Mutations in a minibinder against aspartate ammonia-lyase

The starting design was a helical minibinder of 69 residues that could not be placed with confidence on its target, a bacterial aspartate ammonia-lyase. All structures and binding effects here were inferred by computation, not observed.

Target sequence: MKSIKSKPIRLTAGLCGVAGEYFVAAELSRRGYVASITLRNTRGIDIIASNADATKSVGIQVKTSQGNRKDWILNQKIENDMASNLFFVFVSIDGLCAPEYYIAPRKEVAQYAKGNHSHWLNTPGRNGQQHQDTPMRKFADPNNKYFDRWDLLGL

Starting design: MSAAERVAELIRSSEDIKEVKRAIRAYARGIDRGELSPKQAEALFDAVIERDDADLYDVMKESLSPRLN

Modelled complex:
Amino acid sequence: MKSIKSKPIRLTAGLCGVAGEYFVAAELSRRGYVASITLRNTRGIDIIASNADATKSVGIQVKTSQGNRKDWILNQKIENDMASNLFFVFVSIDGLCAPEYYIAPRKEVAQYAKGNHSHWLNTPGRNGQQHQDTPMRKFADPNNKYFDRWDLLGL
Amino acid sequence: MSAAERVAELIRSSEDIKEVKRAIRAYARGIDRGELSPKQAEALFDAVIERDDADLYDVMKESLSPRLN
């Protein structure tokens, strides 16, 4: 059955990222947390969040995909900073539908991305060619281990 | 600005996704042919990562893989 779709709005990279940050800040706020979007991102931290009495805080990097994709691209450099109070929030946008959120500790994201990349790098091409190493990494959560896991922030 | 630097800037900033995909494919072919220096290849990778767009990452990875069966 062929459906007639209006053309989906494809966001620029900048608008997509800004949309994701606002969505995450709103979700944190409605859950009773204090959320502040950073104006200068020197460590890849997009949002600083704390509990209401400011006794715990976390740094959040927001990654946003659109078009109902549920994978996100990362830089190898995420493997270099493993502080326990750093997290990713991955946002999946599908037009004007409600977004989906995946919340994961940075250390676990880095471990997944490194393992996935190492597998690709060590699986030669069909003619035995070695893949050229790249700083590109990918995260996905097909088993929904991190879906809606706002509790993992420990706030 | 070198041709490689112009391509990297186009990849980072162009809102014409079809144009960006074409540039990625062409640039990756230059890497396969040994026509780009390591610094030029790094500029391409950095530009694609900066776009933060999984569709473009897929195009880049596909373009760097062996093309024949």

Each candidate was made by mutating the working design, the best binder predicted so far, and was compared with it.

Candidate 1. In the K61A variant, predicted binding was about as strong as in the working design. Trimming this lysine in binder helix 4 left the pose unresolved, and the mutation was not kept.

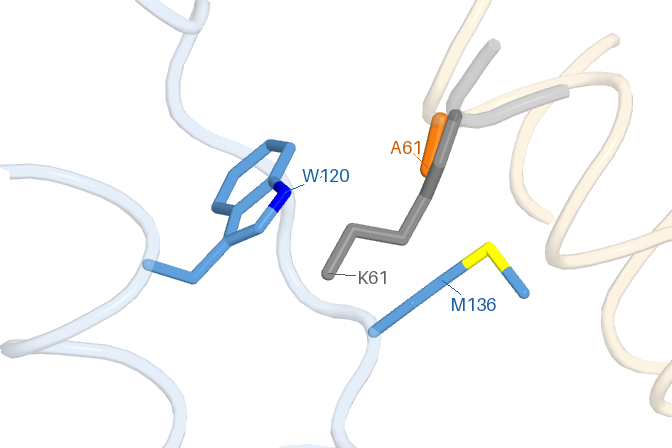
K61A with target Trp120 and Met136, the old side chain in gray, the new one in orange and target residues in blue. Only one of the repeated predictions is pictured each time, with dashes for its possible hydrogen bonds; the discussion ignores those that don't recur across predictions.

Candidate 2. After D52Y/K61M/P66E/N69W, modelled binding deteriorated. The binder's loops gained aromatic side chains and a glutamate, and helix 4 lost a positive charge. Neither design had a reliable pose, so contacts could not explain the decline.

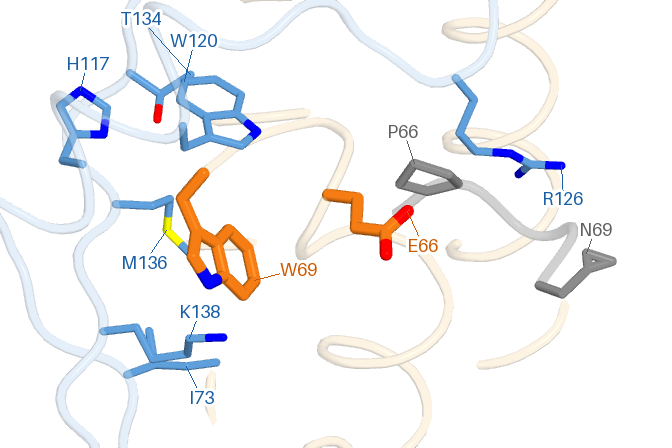
N69W and P66E, with the old binder laid onto the new pose and target residues including Trp120, Arg126 and Met136.

Candidate 3. Of the working design and the D55Y/Y57I variant, the better predicted binder was the working design. The mutations removed an acid from binder helix 4 and moved its tyrosine earlier, but placement stayed too uncertain to suggest a cause.

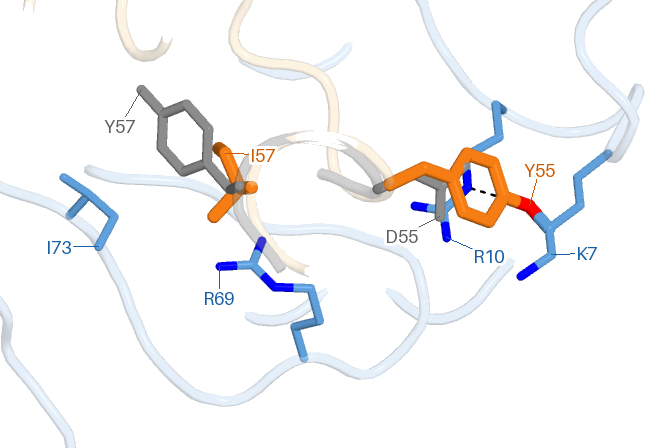
Y57I and D55Y, with the old binder laid onto the new pose, and target Lys7, Arg10, Arg69 and Ile73.

Candidate 4. By the model's reckoning, E15D/I17L/R51A/R67P was a far stronger binder, and it became the working design. A credible pose emerged, with Leu17 of binder helix 2 against target Arg10. Binder Asp15 grazed that arginine, binder Ala51 grazed target Ala13, and binder Pro67 made no lasting contact. Shedding arginines may have suited this basic site, but no mutation could be credited alone.

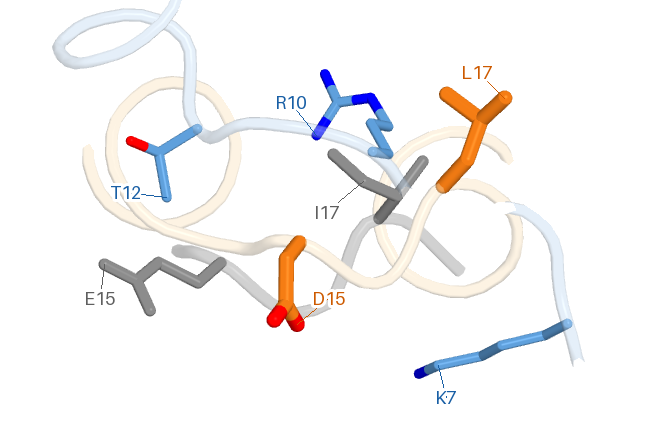
I17L and E15D with target Lys7, Arg10 and Thr12.

Candidate 5. What S14N/Y57E did to predicted binding was reduce it sharply. Binder Ser14 had made a backbone hydrogen bond with target Arg10, and binder Tyr57 had rested against target Ile73, Met136 and Lys138. The variant had no dependable pose, perhaps because a carboxylate was a poor substitute for a ring on that largely nonpolar patch.

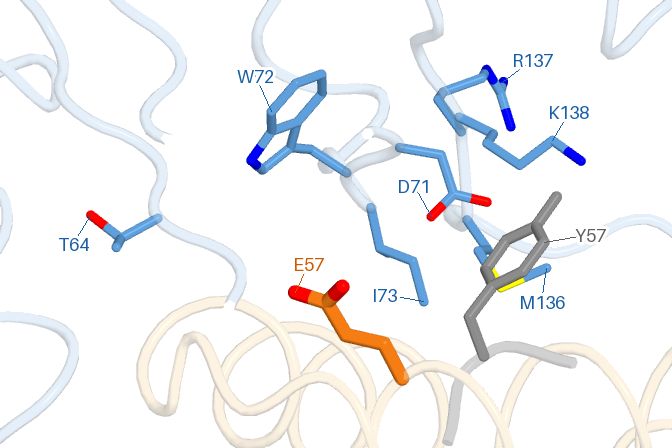
Y57E with target residues including Ile73, Met136 and Lys138.

Candidate 6. In the F45Y variant, the computed association with the target was stronger, and the mutation was carried forward. Like the phenylalanine before it, Tyr45 in binder helix 3 lay against target Thr134, Pro135 and Met136. The added hydroxyl showed no hydrogen bond to the target, but binder Asp52 gained packing against target Trp72, so a small shift in seating may have been responsible.

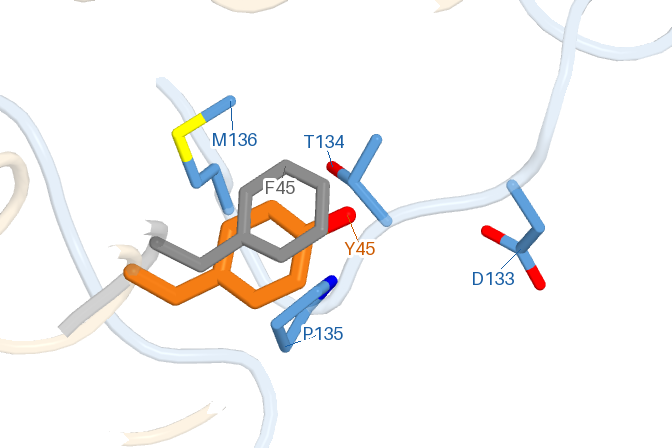
F45Y with target Asp133, Thr134, Pro135 and Met136.

Candidate 7. Predicted binding declined after R12V/D53N. Binder Val12 preserved the main-chain hydrogen bond to target Ala13. Neutral Asn53, however, lost the binder loop's salt bridge to target Arg10 and only brushed that residue and target Ile73, making the missing charge the likelier cause.

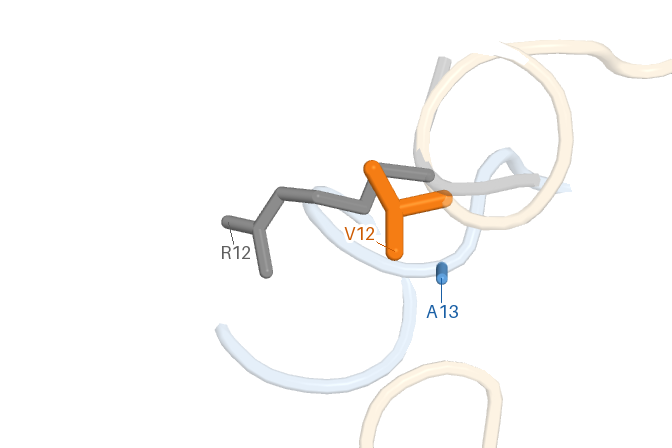
R12V with target Ala13.

Candidate 8. Between R12Y/I49D and the working design, the prediction favored the working design by far. Ile49 in binder helix 3 had nestled among target Ile73, Leu74, Asn75 and Met136, with a backbone hydrogen bond to target Lys63. Burying an acid there would be costly and plausibly explained why the pose became uncertain, though R12Y may have contributed.

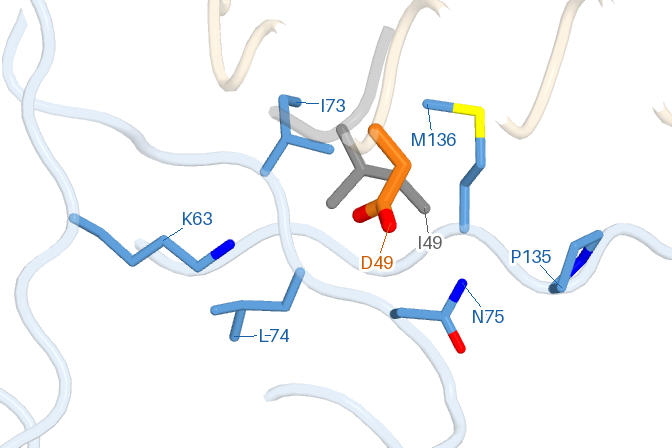
I49D with target residues including Lys63, Ile73, Leu74 and Met136.

Candidate 9. The model rated S13Y/D46L/L56Y/K61Y a far weaker binder. Binder positions 13, 46 and 56 stayed peripheral. Binder Lys61 had leaned on target Trp120 and Met136, whereas its replacement hydrogen-bonded to the tryptophan and left the methionine. Binder Asp58 gained salt bridges to target Arg69 and Lys138, but binder Arg12 lost its bond to target Ala13, and binder Asp52 its packing against target Thr64. The added bulk may have displaced the binder.

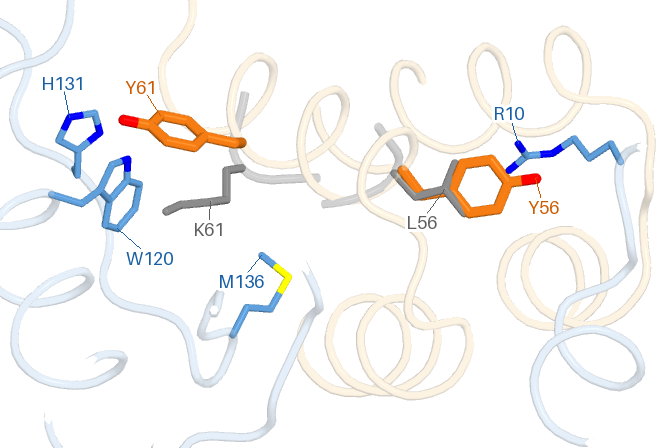
K61Y and L56Y with target Arg10, Trp120, His131 and Met136.

Candidate 10. The effect of D52W was to cut modelled binding severely. Asp52, in the binder loop after helix 3, had formed a salt bridge with target Lys63, hydrogen-bonded to the backbone of target Thr64 and Ile73, and fitted against target Trp72. A bulky indole could not reproduce that polar network, which probably explained why no trustworthy pose remained.

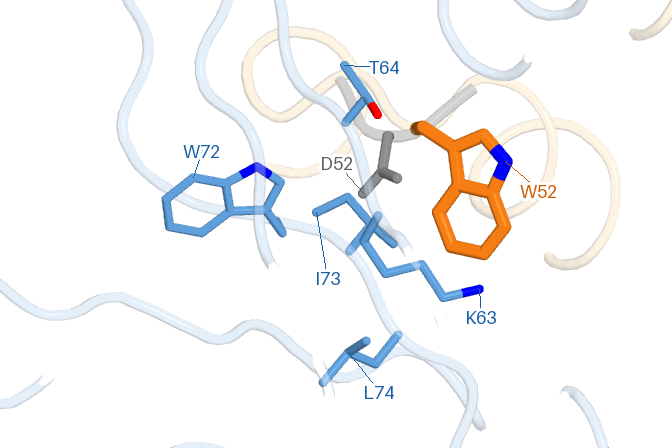
D52W with target Lys63, Thr64, Trp72, Ile73 and Leu74.

Candidate 11. Of the D52Q variant and the working design, the latter was by far the better predicted binder. Binder Gln52 still bonded to the backbone of target Ile73, but gave up target Lys63, Thr64 and Trp72. The backbone hydrogen bonds of binder Arg12 and Ile49 also disappeared. Polarity alone seemed insufficient here, suggesting a need for aspartate's charge, its short reach, or both.

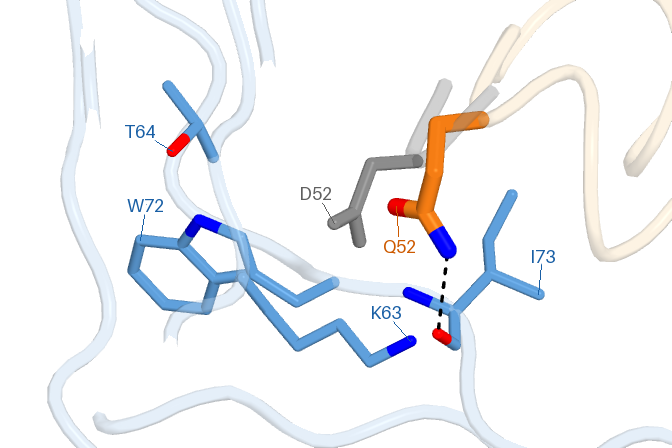
D52Q with target Lys63, Thr64, Trp72 and Ile73.

Candidate 12. Expected binding remained comparable after R12H, which was not adopted. His12 in binder helix 1 kept the main-chain hydrogen bond to target Ala13 and added backbone bonding and packing with target Gly14. Because the bonding ran through the backbone, the choice between these side chains may have mattered little.

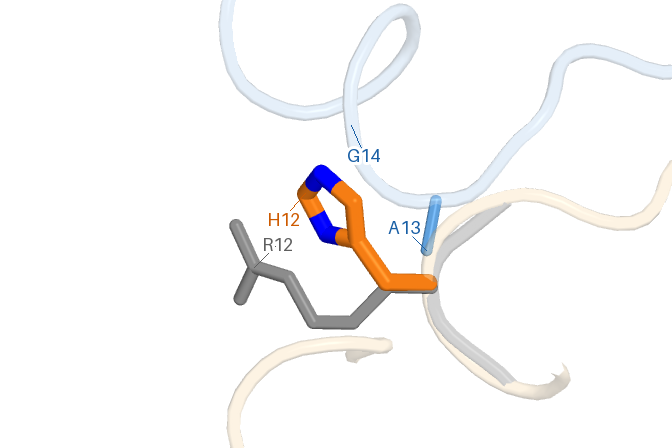
R12H with target Ala13 and Gly14.

Candidate 13. Set against I49V/A51I/K61A/L64H, the working design was the far better binder in the prediction. The mutations shortened binder Ile49 and Lys61, both of which had pressed on target Met136, enlarged binder Ala51 beside target Ala13 and Thr64, and replaced the binder's marginal Leu64. The variant could not be placed reliably, possibly through lost packing or crowding.

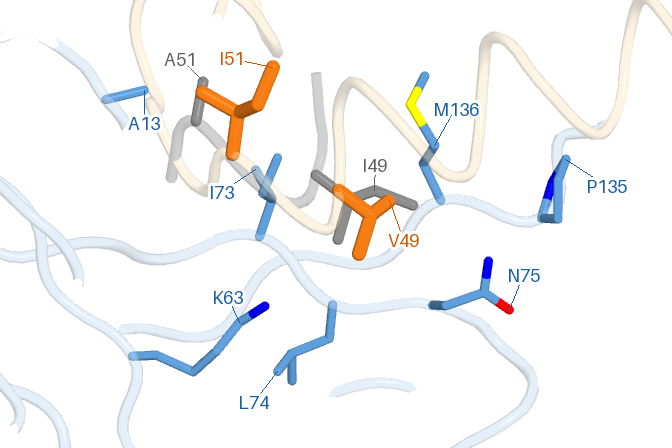
I49V and A51I with target residues including Ala13, Lys63, Ile73 and Met136.

Candidate 14. By the model's estimate, D55E was about as good a binder as the working design, which stayed unchanged. Asp55 in binder helix 4 had formed a salt bridge with target Arg69, while the longer glutamate only skimmed it. That bridge therefore appeared to contribute little.

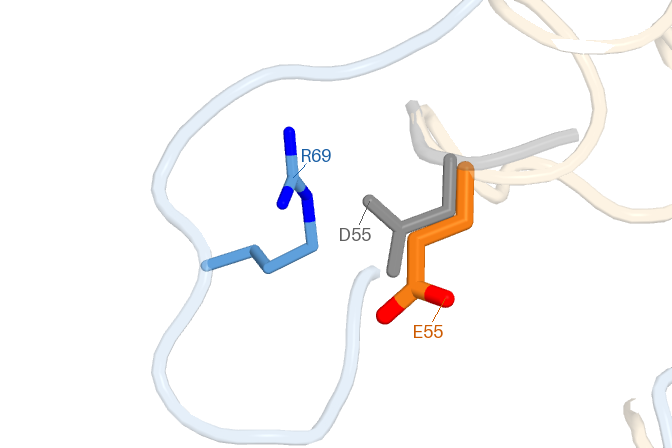
D55E with target Arg69.

Candidate 15. What D53L/P66N did to computed binding was lower it greatly. Binder Leu53 lost the salt bridge to target Arg10, and binder Asn66 made only glancing contacts around target Gln129. Binder Asp52 also lost its bridge to target Lys63 and its packing against target Thr64. New contacts from binder Ala54, Tyr57 and Asp58 evidently did not compensate, again pointing to the acidic loop.

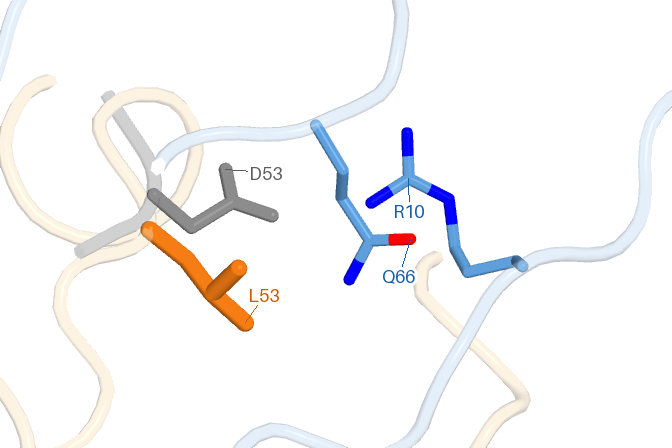
D53L with target Arg10 and Gln66.

Candidate 16. In the S14N/L17A/Y57V/L64K variant, the predicted hold on the target was far weaker. Binder Ser14 and Leu64 had been at the fringe, but binder Leu17 had covered target Arg10, and binder Tyr57 had covered target Ile73, Met136 and Lys138. Shrinking those packing residues probably cost the defined pose, although S14N had accompanied both Tyr57 replacements and could not be cleared.

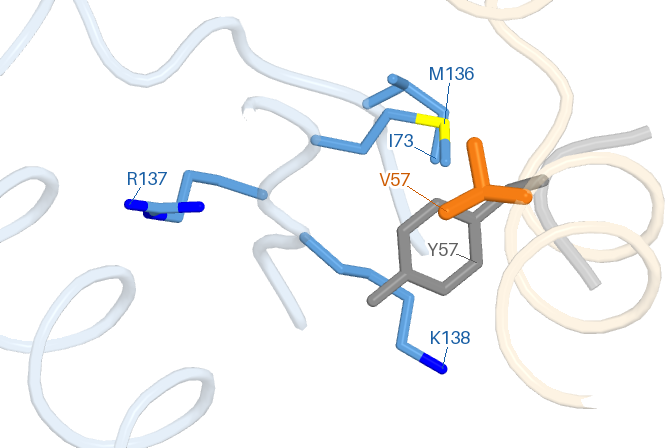
Y57V with target Ile73, Met136, Arg137 and Lys138.

Candidate 17. Modelled binding improved after D15L/P66E, and this variant became the working design. Binder Leu15 made only light contact with target Arg10, Leu11 and Thr12. In the binder's tail, Pro66 had scarcely reached target Gln129, whereas Glu66 lay against it and formed a hydrogen bond. Pairing a carboxylate with glutamine was a plausible source of the gain in this pose, but neither mutation was tested alone.

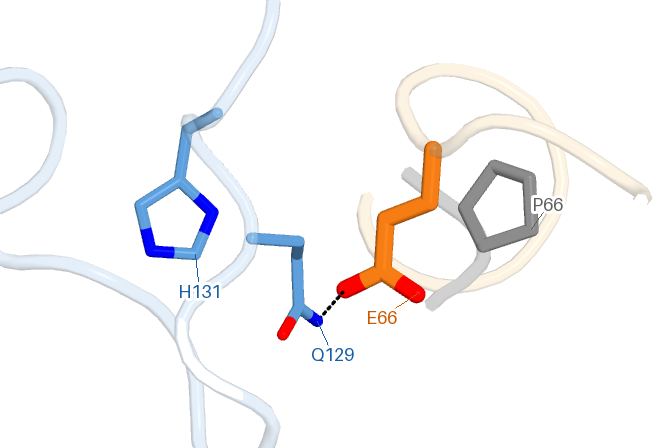
P66E with target Gln129 and His131.

Candidate 18. Of S13A/V48I/D55R/E66K and the working design, neither was the better predicted binder, so nothing was carried forward. Binder Ala13 stayed peripheral and binder Ile48 still met target Met136. Binder Arg55 traded a salt bridge for like-charge proximity to target Arg10 and Arg69, while binder Lys66 left target Gln129 for a main-chain bond with target Gln130. Binder Leu17 lost its packing, but new contacts from binder Ala54, Tyr57 and Leu64 may have balanced the losses.

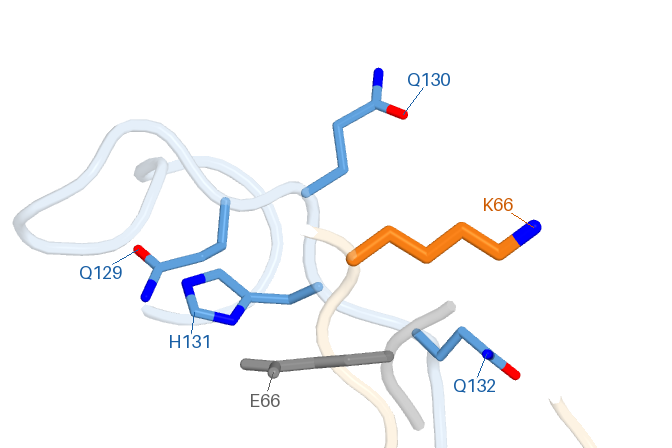
E66K with target Gln129, Gln130, His131 and Gln132.

The best design overall was candidate 17, which differed from the start by E15L/I17L/F45Y/R51A/P66E/R67P. It was predicted to bind far better than the starting design, through a confidently modelled interface.

Final design: MSAAERVAELIRSSLDLKEVKRAIRAYARGIDRGELSPKQAEALYDAVIEADDADLYDVMKESLSEPLN

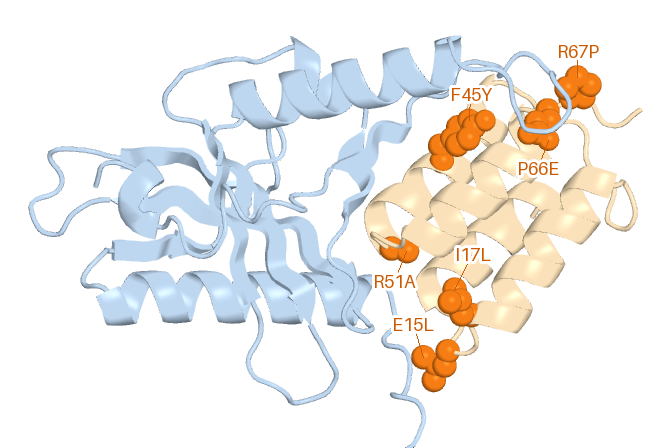
The final complex, with the target in pale blue, the binder in pale orange and side chains that differ from the start as orange spheres.

Against this target, the predictions favored an acidic loop flanked by nonpolar packing. The clearest preference was for binder Asp52, facing target Lys63 and the nearby backbone, with less direct support for binder Asp53 opposite target Arg10. Binder Tyr45, Val48, Ile49, Tyr57, Met60 and Lys61 gathered around target Met136, where aromatic rings and sizeable aliphatic surfaces seemed to fit, and tyrosine was preferred to phenylalanine at 45. At the edges, the favored design set binder Leu17 against target Arg10 and binder Glu66 against target Gln129, kept binder position 51 small, and made main-chain bonds from binder Arg12 and Ser65 to target Ala13 and Gln132. Binder positions 12 and 55 tolerated some variation.

The predictions argued most directly against replacing binder Asp52 with a larger, neutral residue. On the evidence of combined mutations, they also disfavored neutralizing binder Asp53, charging or shrinking binder Ile49 or Tyr57, and adding several bulky side chains around the rim at once.